# A nanobody against the hepatitis E virus helicase

The target was the helicase C-terminal domain of non-structural polyprotein pORF1 from hepatitis E virus genotype 1.

Target sequence: HVTHRCPADVCELIRGAYPMIQTTSRVLRSLFWGEPAVGQKLVFTQAAKAANPGSVTVHEAQGATYTETTIIATADARGLIQSSRAHAIVALTRHTEKCVIIDAPGLLREVGISDAIVNNFFLAGGEIGHQRPS

Starting nanobody, numbered sequentially: EVQLVESGGGLVQPGGSLTLSCAASGFISSIDPMAWYRQAPGKKRELVAGILDDGLIHYMDSVKGRFTISRDNAKNSVYLQMNSLRAEDTAVYYCAAKRLGRYRDEYDKLYWGQGTLVTVSS

Predicted structure:
């Protein structure tokens, strides 16, 4: 299973659900927090859509691809996200270059997505030892 | 070339606190992740806490609620506040930085400090 669009950090994040996934994308780091919204806004509920002009729901974005996205998680999505990781996976796989995550209620943190993102950065191959100045 | 210099280790009694500091010098970008690892004698080095430039944080389960990682991007520094220390926290603590571009064809190097010893003993 080879993707040509899915960034490497997203592929590592979803490997639990897609263990054979590989990517040809040049993008190593695409997921960002604490930045202003960019690109297509994705929300999880119709209420959040109404509150966020220009957004679409994750359900509506299924199958679509964007250069940049912003995921906005709102508290009313808690049950949806906790019942299934599929909604988060769809949201995280819409961009090719950059995805800003705005998760004020901590819903993606509660299901371990935030921890997995950071962990994947560091477990991917640190050497143990000291380095000296050249 | 990137240098990492840790400080703040020492001997402390159980229940005590220490603050570890790590200053990075050289060419390290604001998007490069930084972390603390630790290694106890006879054990594999393990990730204690990691932090990205945008403030996204991970802690190992055994330190959650006791340790706090923070980052000062302007100084390329990372800190580890360790509270409620236990004997099992005894280890050499290493600062790490991953110099990572956004793209595959950019440089990708992992740098380590010399380590600072934390001993928790009654």

All structures and outcomes were computed rather than measured, with each effect judged by comparing predicted interfaces.

## The three CDR loops

Trial 1 introduced D53N/D105R into CDR2 and CDR3. The starting binder had no reliable pose, so neither aspartate had identifiable partners. For predicted binding, the pair was a wash. Removing negative charge here left the placement unresolved, and the starting design remained the running best.

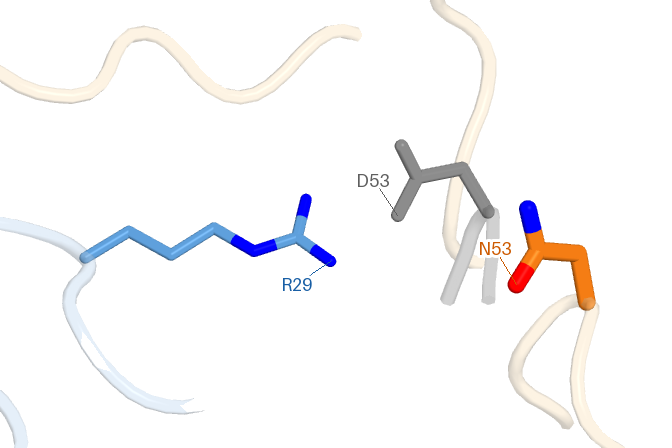
D53N near target Arg29, with the old side chain in gray, the new one in orange and the target in blue. Only one of the repeated predictions is pictured each time, with dashes for its possible hydrogen bonds; only those that persist from model to model count as bonds in the text.

Trial 2, D54L/Y103I, changed the same loops, again at residues with no assignable contacts. The predicted verdict was weaker binding. The pose remained uncertain, so no contact could explain the decline.

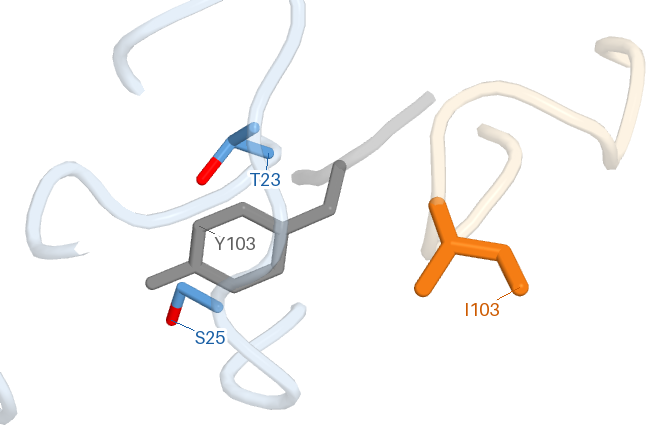
Y103I near target Thr23 and Ser25, with the old binder laid onto the new pose.

Trial 3, P33A/K98R, replaced a CDR1 proline and a CDR3 lysine, whose partners were likewise unknown. In short, binding was likely far better, and this became the running best. A pose emerged with Ala33 against target Phe122, while Arg98 hydrogen-bonded to the target backbone at Phe121 and Gly126. Alanine may have relaxed CDR1, and arginine offers more hydrogen-bond donors than lysine, but this trial could not separate their contributions.

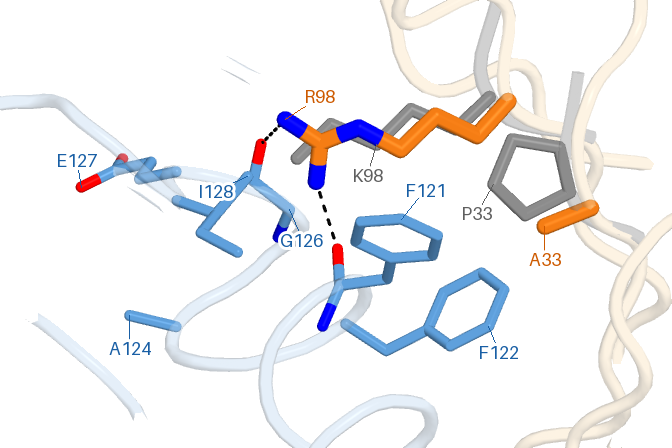
P33A/K98R with target Phe121, Phe122, Gly126 and Ile128.

## CDR2 beside target Val118 and Arg29

Trial 4 tested L52A/D53N. Leu52 had rested against target Val118 and Phe121, and Asp53 had formed a salt bridge with target Arg29. Predicted binding trailed far behind that of the running best. The binder shifted, bringing Ala52 to target Phe122 and Asn53 to target Trp33, and its Asp54 also lost a salt bridge to target Arg29. Reduced hydrophobic packing, lost charge pairing or both could have been responsible.

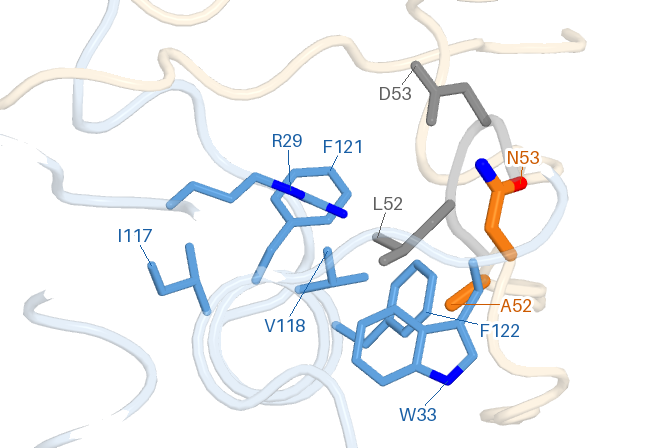
L52A/D53N with target Arg29, Trp33, Val118, Phe121 and Phe122.

## Along CDR3

Trial 5, Y107S, replaced a tyrosine that made no lasting contact with the target. It was likely an improvement and was carried forward. Ser107 made no lasting contact either, although binder Arg98 switched a hydrogen bond from the backbone of target Gly126 to that of Ile128. The benefit was presumably indirect, perhaps through loop shape.

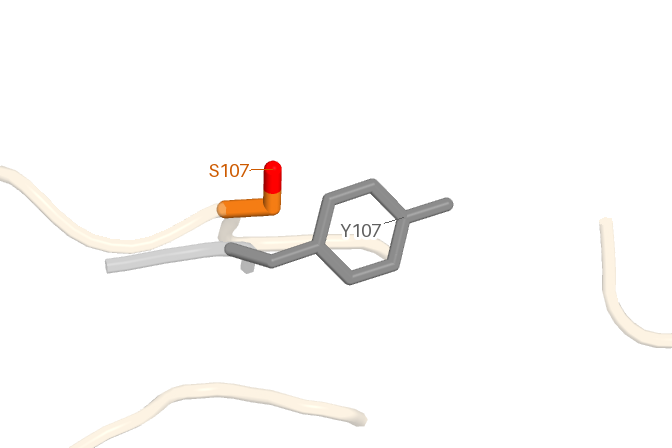
Y107S, with no target residue close enough to draw.

Trial 6, G101Q, added a side chain where glycine had only grazed target Leu28 and Arg29. The mutation was predicted to destabilize binding. Gln101 packed against target Leu28, but binder Asp32 lost its salt bridge to target Arg29, and binder Ala33 and Leu52 left target Phe121. Glycine's small size or flexibility may have let those neighbors settle.

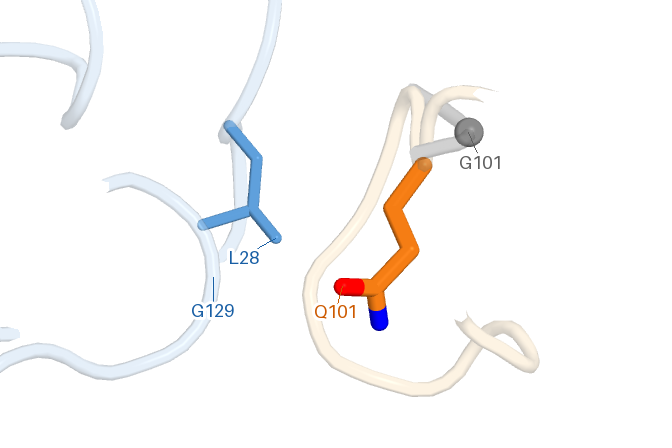
G101Q with target Leu28 and Gly129.

Trial 7, L110I, altered a leucine lying against target Phe122. The short version was likely no change in binding, and Leu110 stayed. Isoleucine touched the same ring, suggesting that this hydrophobic contact tolerated either branching pattern.

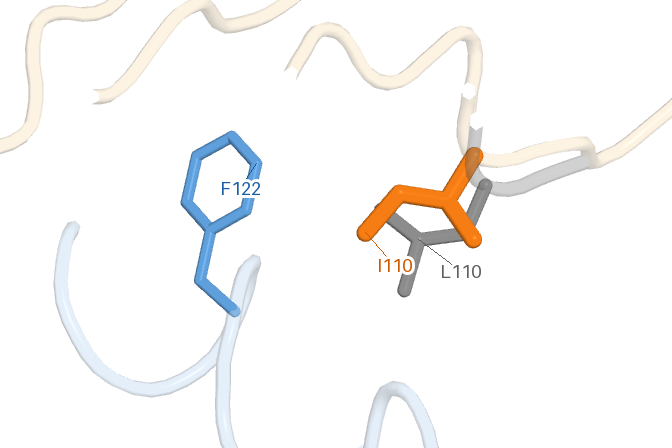
L110I with target Phe122.

Trial 8 tested R104Y. Arg104 had hydrogen-bonded to the backbone of target Ser25 and Gly129, paired its own backbone with target Arg26, and packed against that residue and Leu28. Modelled binding fell short of the running best. Tyr104 kept the Arg26 contacts and reached target Gly129 and His130, but lost the Ser25 and Gly129 hydrogen bonds and the Leu28 packing. A rigid ring probably could not bridge the two target segments as arginine had.

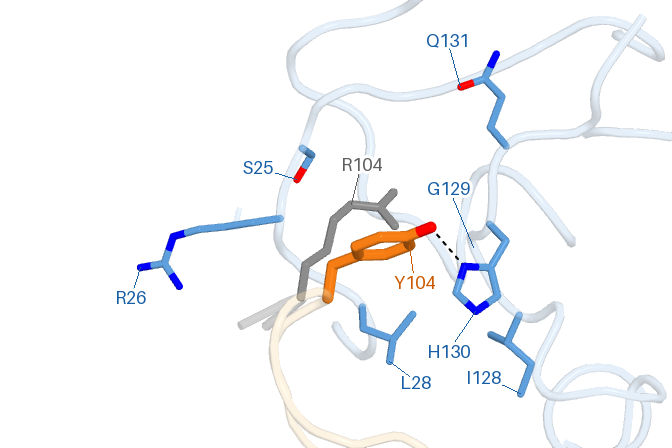
R104Y with target Ser25, Arg26, Leu28, Gly129 and His130.

Trial 9, A96Y, enlarged an alanine touching target Phe122. It was likely a slight setback. Tyr96 packed against target Phe122 and Leu123 and hydrogen-bonded to the Phe121 backbone. However, binder Tyr37 lost its packing with target Phe122, and binder Arg98 and Leu100 lost contacts with target Ile128. The ring seemed to gain its contacts at its neighbors' expense.

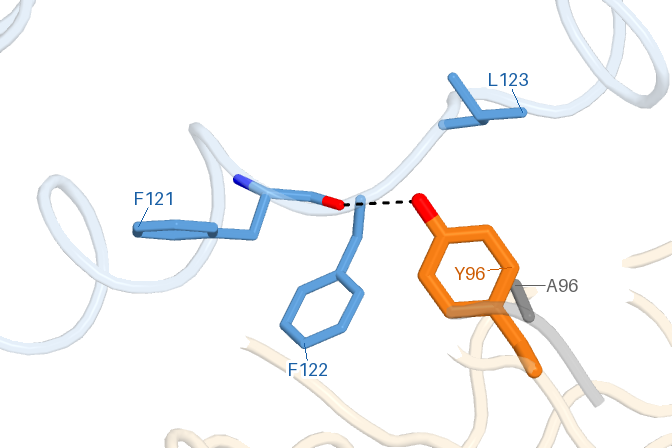
A96Y with target Phe121, Phe122 and Leu123.

Trial 10, R98N, shortened the residue that lay against target Phe121 and hydrogen-bonded to the target backbone there and at Ile128. The computed verdict was less stable binding. Asn98 only brushed target Phe121, Gly125 and Gln131, and binder Leu100 came away from target Leu28 and Ile128. Asparagine can donate hydrogen bonds but probably lacked the reach.

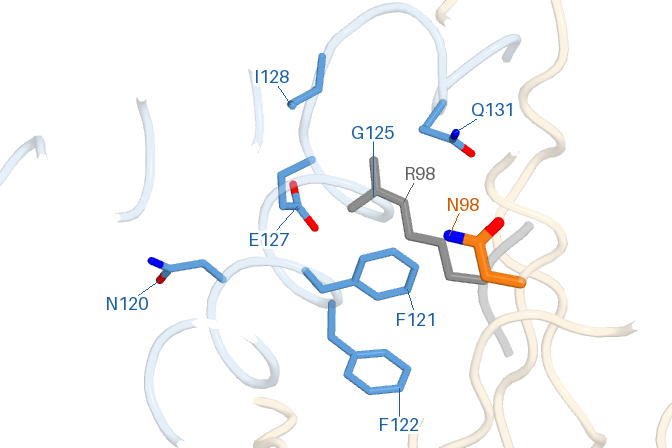
R98N with target Phe121, Gly125, Ile128 and Gln131.

## Across the binding face

Trial 11 combined A33P/R104E. Ala33 had touched target Phe121 and Phe122, while Arg104 had linked the target backbone at Ser25 and Gly129. Put briefly, binding was likely far worse. Pro33 still met both rings and Glu104 still met target Arg26 and Leu28, but the Ser25 and Gly129 bonds vanished, as did the salt bridges from binder Asp32 and Asp53 to target Arg29. Glutamate's inability to donate hydrogen bonds to carbonyls may have mattered, though the restored proline could also have contributed.

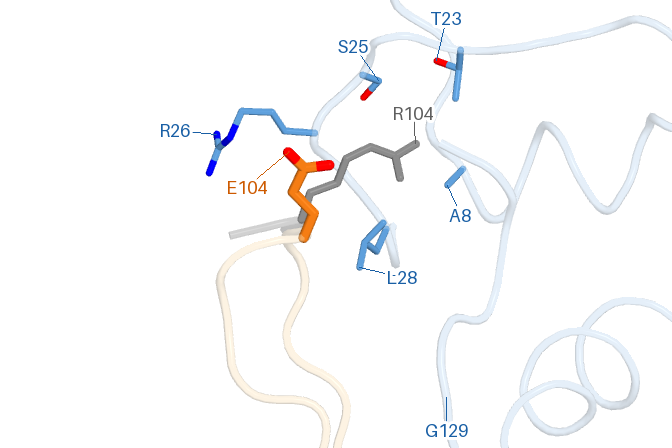
R104E with target Ser25, Arg26, Leu28 and Gly129.

Trial 12, I57W, changed a CDR2 residue that skimmed target Arg109, Asp115 and Val118. Predicted binding lagged far behind the running best. The binder could no longer be placed reliably. Tryptophan may have been too bulky, but there were no dependable contacts to confirm this.

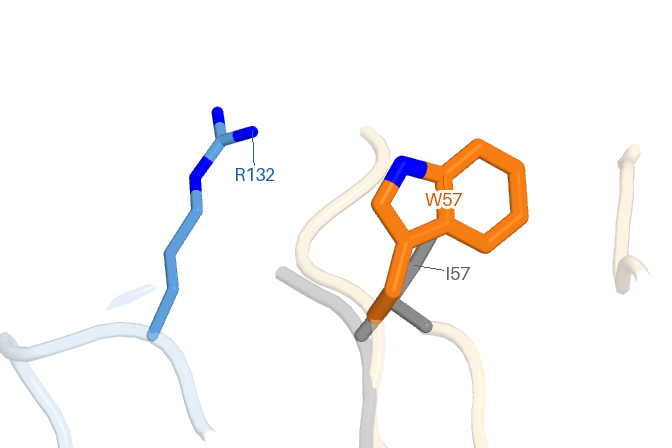
I57W near target Arg132, with the old binder laid onto the new pose.

Trial 13, A96F, returned to the alanine beside target Phe122. It was likely a large setback. Phe96 touched that ring, but binder Tyr37 again lost its packing there, and binder Asp32 and Ala33 parted from target Arg29 and Phe121, respectively. Both aromatic replacements apparently crowded the site, and tyrosine's extra hydrogen bond may have softened its penalty.

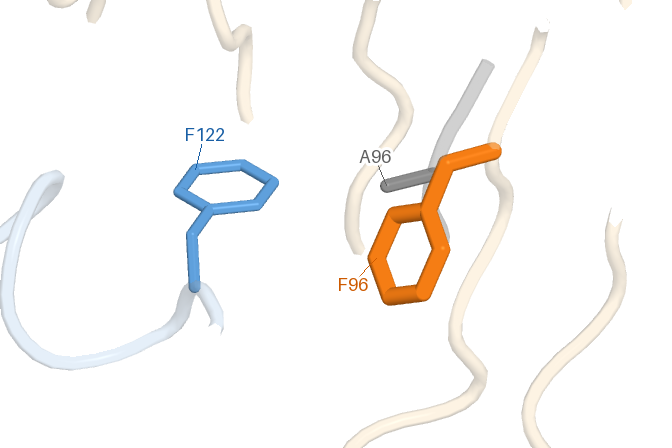
A96F with target Phe122.

Trial 14 paired R104E/S107P. Arg104 had engaged target Ser25, Arg26, Leu28 and Gly129, whereas Ser107 had no persistent partner. The pair was predicted to be strongly destabilizing for binding, and no dependable pose remained. Both variants containing Glu104 therefore fared badly, but neither isolated it, and here proline might have distorted CDR3.

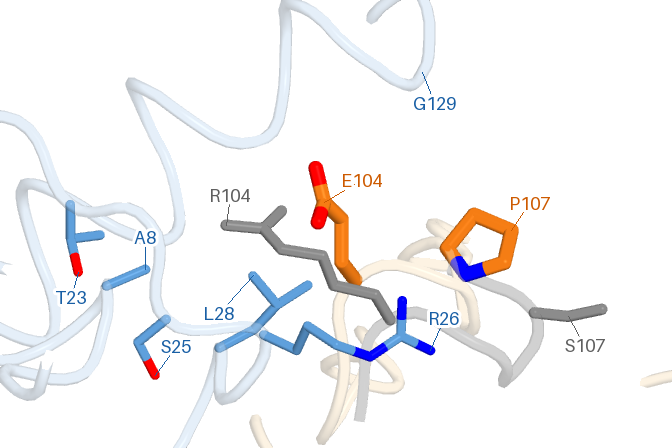
R104E/S107P with target Ser25, Arg26, Leu28 and Gly129.

Trial 15, L52Y, replaced the leucine seated on target Val118 and Phe121. The upshot was likely much worse binding. The pose moved, with Tyr52 meeting target Asp115, Ala116, Phe122 and Leu123, while binder Asp32 and Asp54 lost their salt bridges to target Arg29. This suggested a site sized for leucine, consistent with the shift seen when alanine was tried alongside D53N.

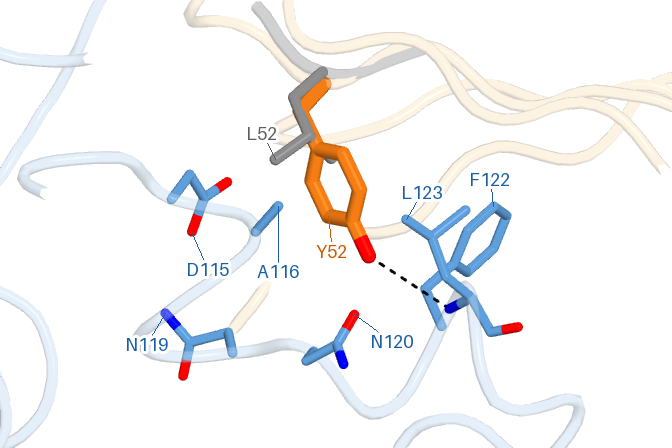
L52Y near target Asp115, Ala116, Phe122 and Leu123, with the old binder laid onto the new pose.

Trial 16, I31F, changed a CDR1 residue with no sustained target contact. Predicted binding slightly surpassed that of the running best, and the mutation was kept. Phe31 had no sustained partner either, so the contacts did not explain the small gain.

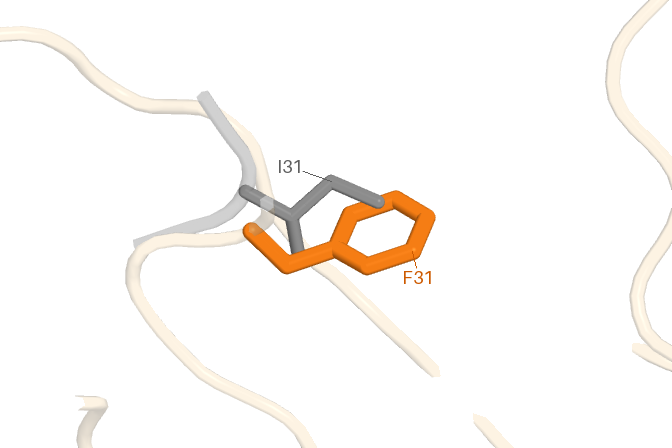
I31F, with no target residue close enough to draw.

## The whole interface

The best design overall carried I31F/P33A/K98R/Y107S. Its predicted binding was far better than that of the start, although confidence in its interface was only moderate.

Final sequence: EVQLVESGGGLVQPGGSLTLSCAASGFISSFDAMAWYRQAPGKKRELVAGILDDGLIHYMDSVKGRFTISRDNAKNSVYLQMNSLRAEDTAVYYCAARRLGRYRDESDKLYWGQGTLVTVSS

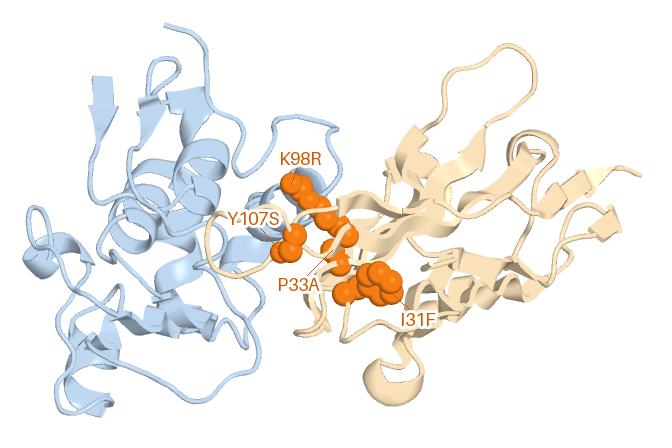
The final complex, with the target in pale blue, the binder in pale orange and the side chains that differ from the start as orange spheres.

The predictions favored a snug hydrophobic fit around target Phe121 and Phe122. The binder supplied it with small alanines at 33, 35 and 96, framework Tyr37, and leucines at 52, 100 and 110, with isoleucine tolerated at 110. Binder Leu56 extended the packing to target Trp33, Ile117 and Val118.

They also favored long hydrogen-bond donors, binder Arg98 and Arg104, reaching the target backbone, while binder residues 102 and 104 paired backbone to backbone along target residues 26 to 29, with glycine preferred at binder position 101. Complementary charges completed the modelled interface: binder Asp32, Asp53 and Asp54 met target Arg29, and binder Lys64, supported by a hydrogen bond from His58, met target Asp115, though none of these was tested alone.

The predictions argued against aromatic bulk at binder positions 52, 57 and 96, against replacing Gly101, Arg98 or Arg104, and against adding local contacts at the cost of the salt bridges to target Arg29 or the packing around target Phe121 and Phe122.